Target, glutaredoxin from Hippea: MKSIKELPETKGKYVLMFVSNHCPYCRQMEKLMKQIEKDYLDKGIEFYVLNISSNPEIATKYNIMSTPLTYFMNGKEVVGKEMGAVSKRAVELELEELLKAGEFIKKIKKLFGFGKG

Starting binder, a nanobody (VHH): QVQLVESGGGLVQAGGSLRLSCGASGTFSKIMVDGWYRQASGKQRELVASITDRGTKEYADSVKGRFTISRDNAKNTVYLQMNSLKPEDTAVYYCKADILGPGMLMFYWGQGTQVTVSS

Here is the predicted structure of the unmutated complex.
């Protein structure tokens, strides 16, 4: 996972997990996400972690009141959200939904011949 | 419910000292004040000092050597001793309390106490 200090400005798919200092459930989820990340790197999903103890403005701006808090993002679209420590299966289900994000538009373009000439 | 009582702010001349205190109480079995944060007008909120239940301390570089964080576990109160104050230390100072819940760490901000350092 990449540690960041500002929200990503990418248009791609990513996971953003907010953590804080002295948070045992955050350490648990960081270990889990590092394992899962290996299974999803080739699928175009970036994995980010942002520590709100070091970046308290982010906590106030986005009203983050608990950690870990994990967002599954397609650009600016929130595809999924998990509060607290969750199972590997819960994360994998969110990631499968994230992979589907935008596929309806691609399917419509393919069906009508847009984008392929 | 979590109640945070912040005190000790005020107006002080540059070079002076203030001592902030933050006491936490509530209906939860484990409430711990984790430290002090500040927000100057028009600026981002930043960590000033934090302290763990084991006494491990962290300071912003701008306050190292001038500020000291400490905890009185019997009173569930965290103090920030601010010495050699500078005009750039002017801000609203917030304490933050942590509550260990099922599967997550929940937190609450204090309402803030103003510190104003005049030159």
């Amino acid at each position: 996972m990449k540690s960041i200090k500002e929200l990503p400005e990418t248009k791609g798919k990513y996971v953003l997990m907010f953590v804080s200092n002295h948070c045992p459930y955050c350490r648990q989820m960081e270990k889990l996400m590092k394992q899962i990340e290996k299974d999803y790197l080739d699928k175009g999903i970036e994995f980010y972690v942002l520590n709100i103890s070091s970046n308290p403005e982010i906590a106030t701006k986005y009203n983050i009141m608990s950690t870990p808090l994990t967002y599954f993002m397609n650009g600016k679209e929130v595809v999924g959200k998990e509060m607290g420590a969750v199972s590997k299966r819960a994360v994998e289900l969110e990631l499968e939904e994230l992979l589907k994000a935008g596929e309806f538009i691609k399917k419509i373009k393919k069906l009508f011949g847009f984008g392929k000439g | 419910q979590v109640q945070l009582v912040e005190s000790g702010g005020g107006l002080v001349q540059a070079g002076g000292s203030l001592r902030l205190s933050c006491g936490a109480s509530g209906t939860f079995s484990k409430i711990m004040v984790d430290g002090w944060y500040r927000q100057a007008s028009g600026k981002q909120r930043e960590l000033v000092a934090s302290i763990t239940d084991r006494g491990t301390k962290e300071y912003a570089d701008s306050v190292k050597g001038r500020f000291t964080i400490s905890r009185d576990n019997a009173k569930n109160t965290v103090y920030l001793q601010m010495n050699s104050l500078k005009p750039e230390d002017t801000a609203v100072y917030y304490c933050k309390a942590d509550i260990l819940g099922p599967g997550m760490l929940m937190f609450y901000w204090g309402q803030g106490t103003q510190v104003t350092v005049s030159s």

The site covered target residues S20 to Y25 and R27, I52 to S54, P56, E57, T60, I64 to P68, and G84 and A85, mostly in loops. The binder's CDR3 made backbone hydrogen bonds from G103, L105 and F107 to target A85, T67 and M65, respectively. Its CDR2 met target N21 and H22, while framework Y37, Q44 and R45 lay against the target helix bearing P56, E57 and T60. Numbering runs sequentially along each chain.

All structures and changes in binding described here were predicted, and none was measured. Each variant was built on the current lead and replaced it only by outperforming it.

Carrying G101T and F107L, the binder formed a predicted interaction that roughly matched that of the starting design. Binder position 101 only grazed target Y25 as either residue. The smaller L107 gave up packing on target I64 and S66 but kept I52, M65 and the backbone bond to M65, suggesting that an aromatic ring was dispensable here. Neither mutation was kept.

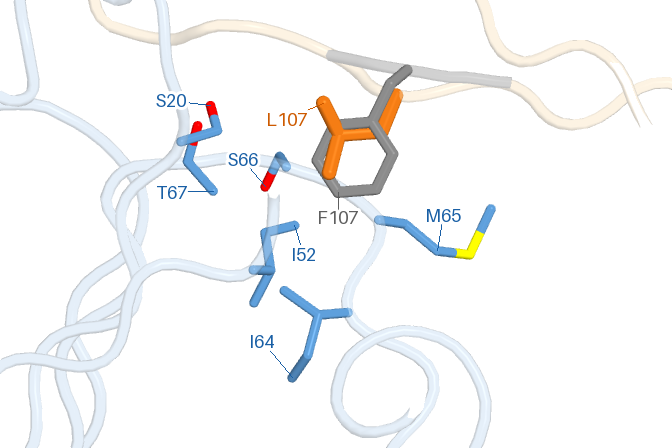
F107L beside target I52, I64, M65 and S66, with the old side chain gray, the new one orange and target residues blue. The close-ups each come from a single predicted structure, whose polar contacts are dashed; the text follows the consensus of the predictions, so the two can differ.

L105T appeared to improve predicted binding to the target. In CDR3, leucine had packed on target C23 and bonded through its backbone to T67, and threonine kept only the bond. The contacts did not explain the gain, though a short, polar, β-branched residue may suit an extended backbone beside these loops. This became the current lead.

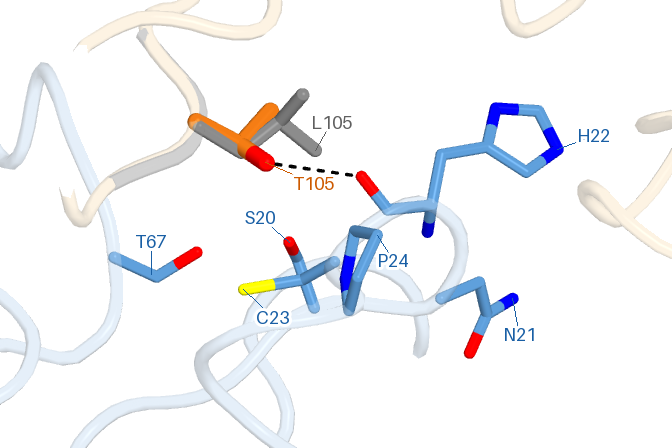
L105T with target S20 to P24 and T67.

Predicted binding, given D53Q and T105K, dropped sharply, and the binder could not be placed reliably on the target. D53 in CDR2 had made no consistent contact, whereas T105 had bonded to target T67. A long, charged lysine may have been hard to accommodate there, but its effect could not be separated from that of D53Q.

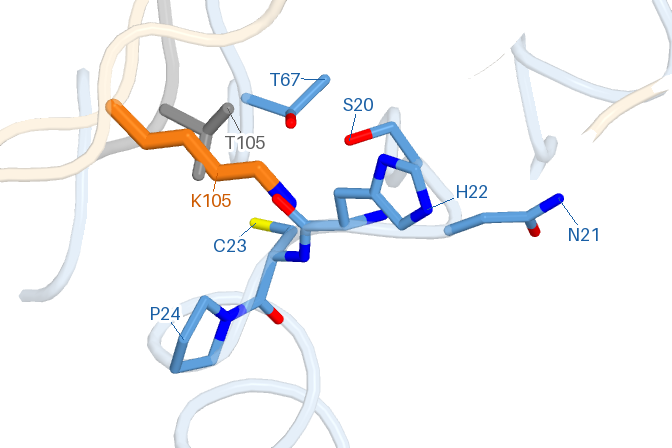
T105K, laid onto the earlier design's pose, near target H22, C23 and T67.

With T52L and F107D present, the binder's predicted hold loosened greatly, again without a trustworthy pose. Binder T52 had rested on target H22, and F107 in the current lead had covered target S20, I52, M65, S66 and T67. Burying a carboxylate against isoleucine and methionine would be costly, making F107D a plausible but unproven cause.

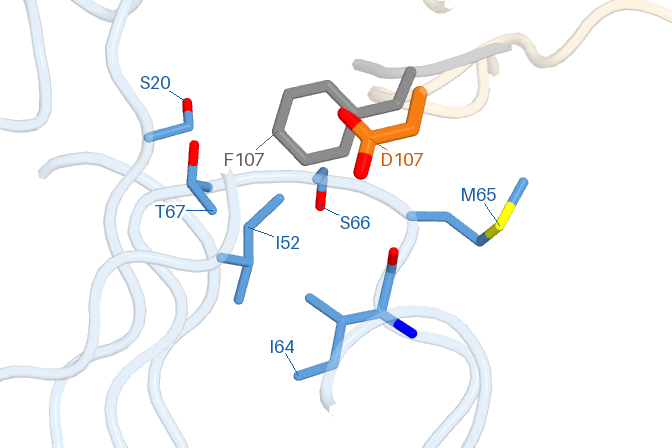
F107D, laid onto the earlier design's pose, among target S20, I52 and I64 to T67.

Carrying I51S and G103E, the binder formed a modelled interaction far weaker than that of the current lead. S51 in CDR2 lost the isoleucine's faint contact with target H22. E103 kept the backbone bond to target A85, and binder P102 gained one to Y25, so the contacts gave little reason for the fall. Glutamate may have strained a turn suited to glycine, or serine may have left the nanobody core underpacked.

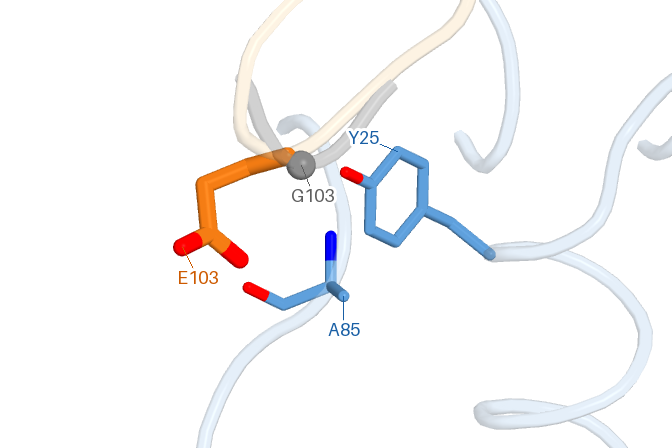
G103E with target Y25 and A85.

T52Q appeared to have little effect on predicted binding. Threonine had packed on target H22, while glutamine only brushed N21 and H22, and binder M104 lost its packing on target M83. Close contact from binder position 52 thus seemed unnecessary. The mutation was not kept.

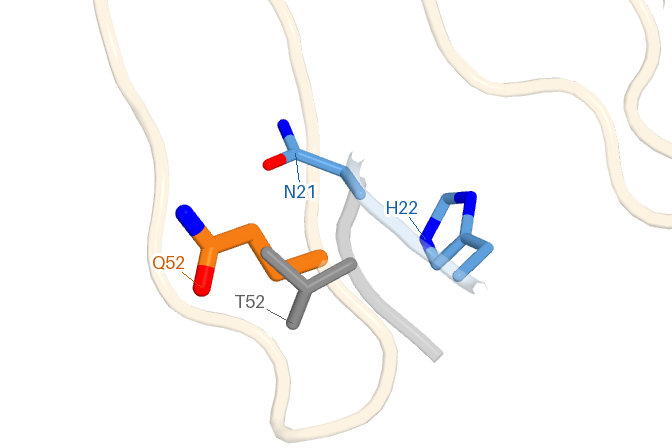
T52Q with target N21 and H22.

Computed binding, given M104D and T105H, fell steeply. In CDR3, M104 had lain on target M83 and G84, but D104 packed on S66 instead. H105 kept the bond to target T67 and added packing on C23 and P24, while binder R45 left target T60. Replacing a nonpolar contact with a charge, or crowding position 105, could each have outweighed the added packing.

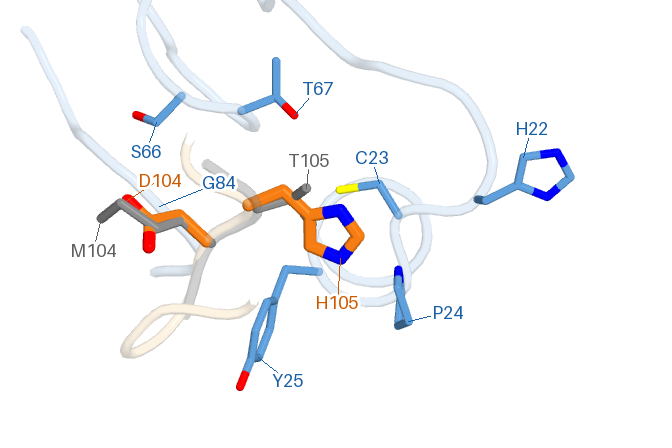
M104D and T105H with target H22 to Y25, S66, T67 and G84.

With L100I in place, the binder's predicted hold stayed about the same. Leucine in CDR3 had packed on target P24 and Y25, and isoleucine reached only P24. Either aliphatic shape seemed adequate against the proline ring, and the current lead kept L100.

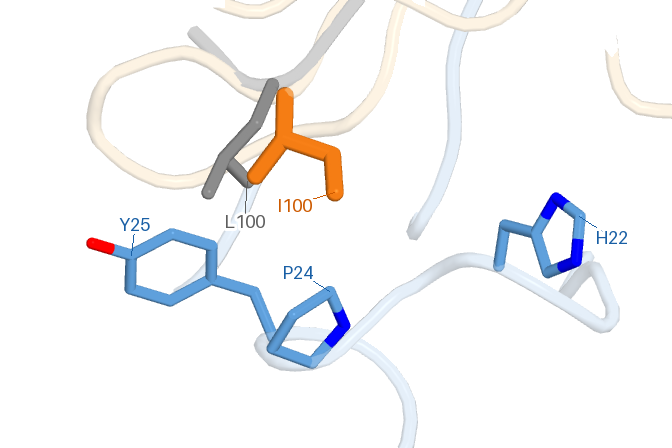
L100I with target H22, P24 and Y25.

Carrying S50A and F107L, the binder formed a predicted interaction stronger than that of the current lead. S50 in CDR2 had made no consistent contact, and A50 lightly touched target N21. L107 kept target I52, M65 and the backbone bond while shedding S20, S66 and T67. Since F107L had made little difference alongside G101T, removing the serine hydroxyl may have helped, but the backgrounds differed and neither mutation was tested alone. Both were carried forward.

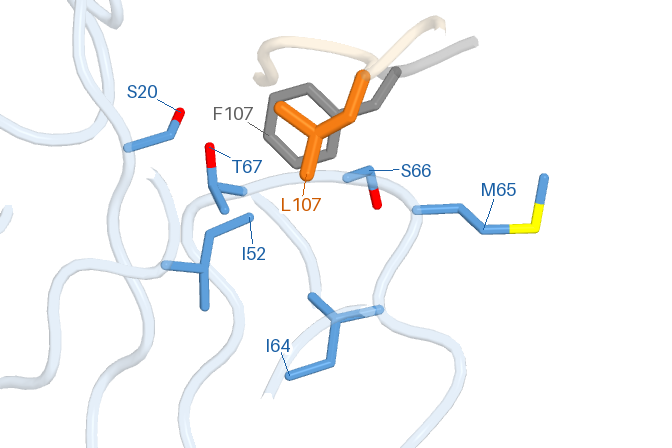
F107L with target S20, I52 and I64 to T67.

M32T with T52N appeared to improve predicted binding. T32 in CDR1 packed on target H22 as methionine had, and N52 skimmed N21 and H22 as threonine had in the current lead. The notable change came nearby, where binder D34 gained a hydrogen bond to target N21. The new residues may together have let this polar face settle against the target loop. Both joined the current lead.

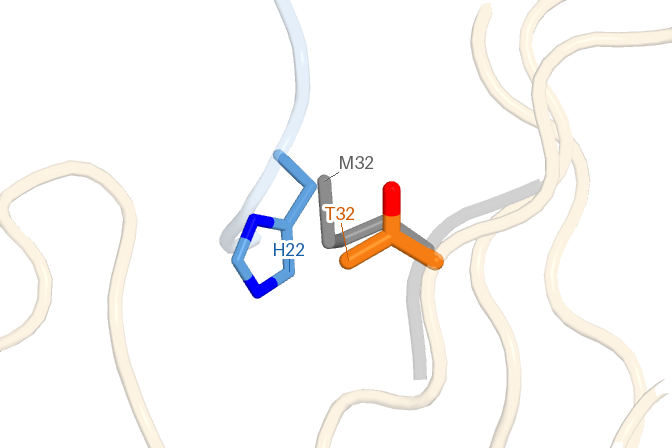
M32T with target H22.

Predicted binding, given D98R and P102A, dropped sharply, with no dependable pose. In CDR3, D98 had packed on target H22 and P102 had only grazed Y25. Arginine reversed the charge and added bulk beside the histidine, while alanine removed a constraint on the loop. Either could have been responsible.

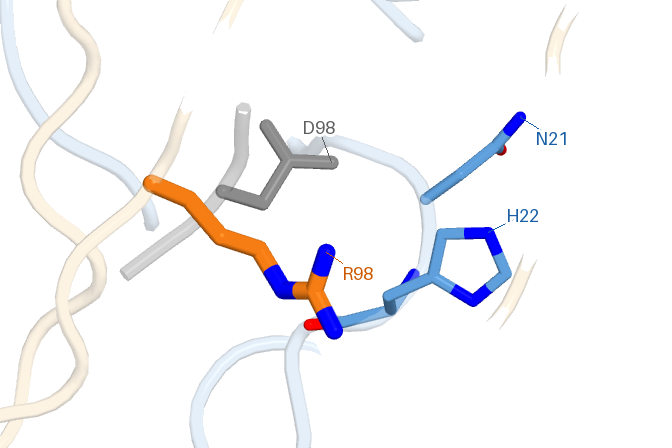
D98R with target N21 and H22.

With D34E and G101I present, the binder's modelled hold loosened greatly. D34 had bonded to target N21 and packed on H22, but E34 made no consistent contact. I101, like glycine, hardly reached target Y25. Binder T32 left H22 and Y37 lost its bond to the backbone of target S53, despite new packing from binder V33 and M106. Glutamate preserved the charge, so side-chain length may have mattered at 34.

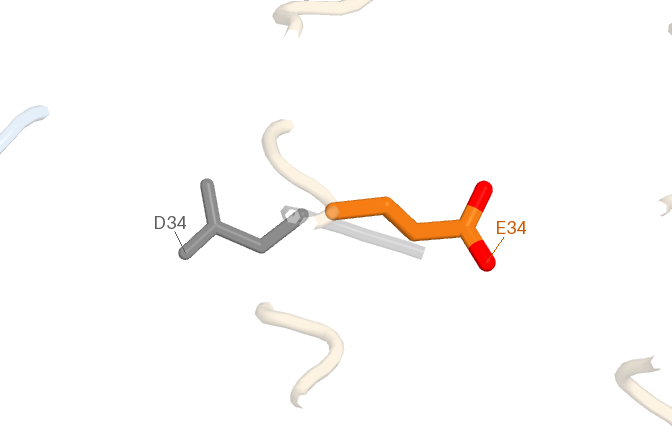
D34E, with the old binder laid onto the new pose and no target residue close enough to be drawn.

Carrying G103S and T105L, the binder formed a predicted interaction far weaker than that of the current lead. By this stage, T105 packed on target C23 and also bonded to the backbone of H22. Leucine kept the packing but, lacking a hydroxyl, lost that bond. Backbone bonds to target A85 and T67 survived, and binder G101 and P102 gained bonds to Y25, yet binder T32 and D34 lost their contacts with the N21 and H22 loop. Contact at Y25 seemed a poor substitute.

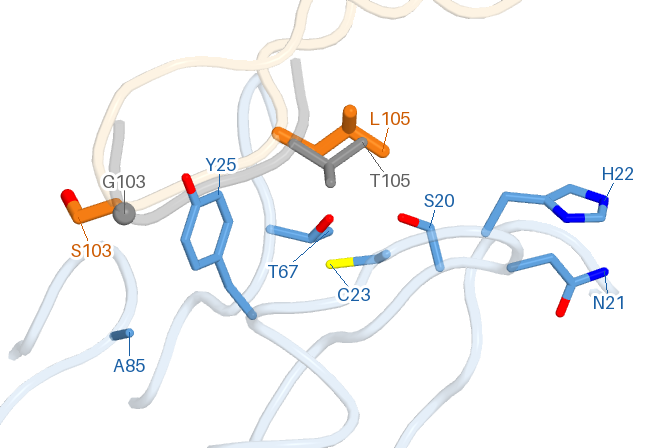
G103S and T105L with target S20 to C23, Y25, T67 and A85.

N52T with T105L appeared to impair predicted binding severely. Binder position 52 remained marginal, now touching only target H22, and L105 again lost the bond to the H22 backbone. Binder K96 lost its bond to target S53 and D98 left H22, while G101 and W109 gained contacts with target Y25 and P56. Together with the gain from L105T alone, this supported threonine at 105, although N52T may have contributed.

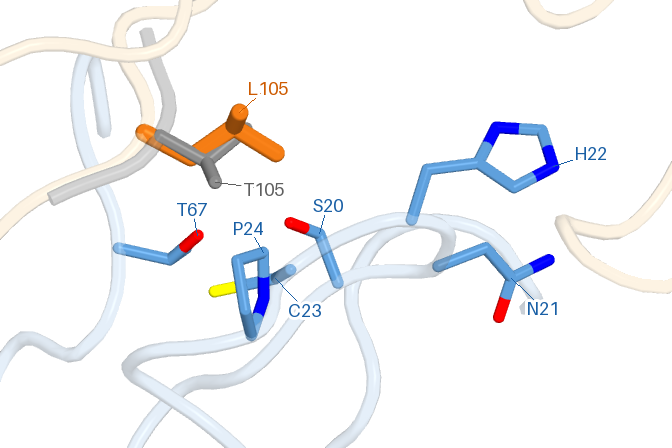
T105L with target S20 to P24 and T67.

Computed binding, given D34N and N52F, fell steeply. N34 kept neither of the aspartate's contacts with target N21 and H22. F52 packed on H22, but binder T32 and I51 lost their contacts with that histidine, and Y37 lost its bond to target S53. The missing charge or the bulky ring may have disrupted the polar network.

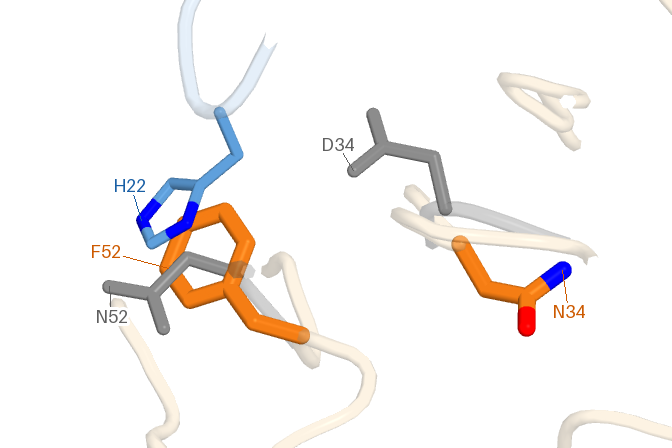
D34N and N52F with target H22, the old binder laid onto the new pose.

With D53T and L100F in place, the binder's predicted hold loosened greatly, and no reliable pose emerged. In the current lead, binder D53 packed on target N21 and bonded to the H22 backbone, while L100 covered P24 and Y25. Threonine may have been unable to replace the carboxylate, or phenylalanine may have been too large where isoleucine had been tolerated.

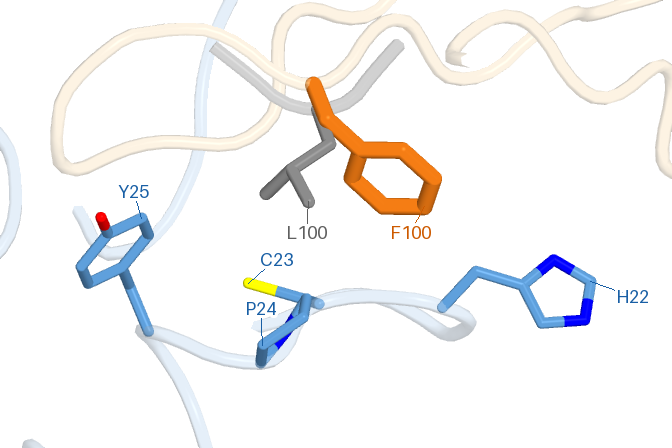
L100F with target H22 to Y25.

Carrying D53N and G103N, the binder formed a modelled interaction far weaker than that of the current lead, and its pose shifted. N53 lost the aspartate's contacts with target N21 and H22. N103 kept the backbone bond to target A85 and added another through its side chain, but binder T32, D34 and Y37 lost contacts with target H22, N21 and S53, respectively. The local gain apparently could not offset the wider losses.

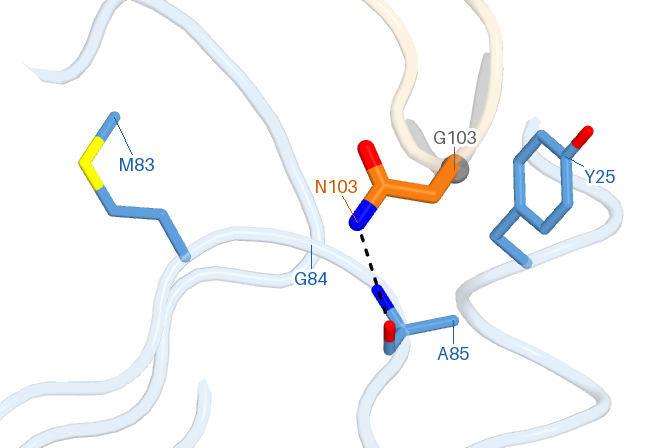
G103N with target Y25, M83, G84 and A85.

G103R with L107P appeared to impair predicted binding severely. R103 retained the bond to target A85. P107, which has no backbone NH, lost the bond to target M65 and the packing on I52 and S66, keeping only a slight touch on M65. Binder N52, R71 and P102 gained contacts with target N21, H22 and Y25, while binder R45 and D53 lost packing on T60 and N21. Broken backbone pairing was a likely contributor, though G103R was not tested alone.

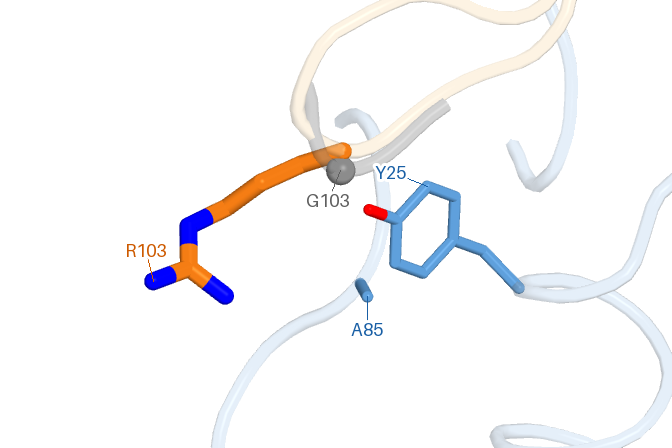
G103R with target Y25 and A85.

The best design combined M32T, S50A, T52N, L105T and F107L. It had a confidently modelled interface and far better predicted binding than the start.

Final binder: QVQLVESGGGLVQAGGSLRLSCGASGTFSKITVDGWYRQASGKQRELVAAINDRGTKEYADSVKGRFTISRDNAKNTVYLQMNSLKPEDTAVYYCKADILGPGMTMLYWGQGTQVTVSS

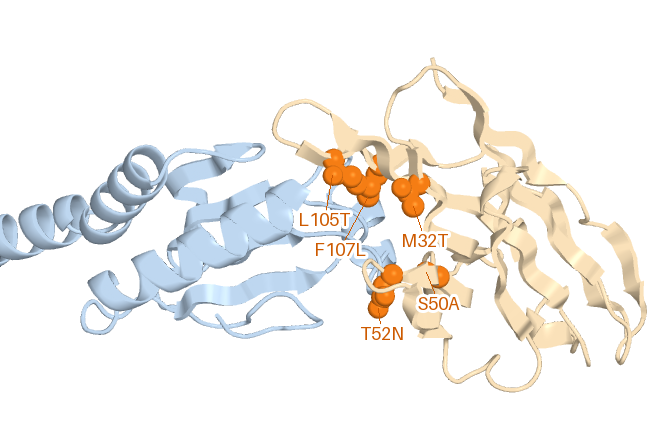
The final complex, with the target pale blue, the binder pale orange and side chains that differ from the start as orange spheres.

The predictions favored a CDR3 that bonded through its backbone at 103, 105 and 107 to target A85, T67 and M65. Position 105 was best served by threonine, the only improvement made by a single mutation, which in the final design also bonded to the target H22 backbone. Position 107 suited leucine or phenylalanine against target I52 and M65, and position 100 suited leucine or isoleucine against P24. M104 lay over target S66 and G84. Glycine was the safest choice at 103, since every variant replacing it fared far worse, though always with a second mutation.

Around target N21 and H22, the predictions favored compact, mostly polar binder residues: T32, N52 and the aspartates at 34, 53 and 98, with a small A50 nearby. Binder Y37 and K96 bonded to target S53, while Y37, Q44 and R45 covered the target's P56 to T60 helix.

Changes to avoid, judged from paired mutations, were larger residues at 105, aspartate at 104 or 107, proline at 107, and even conservative replacements of D34 or D53. New contacts with target Y25 or A85 did not rescue predicted binding when the network around N21 and H22 was disturbed.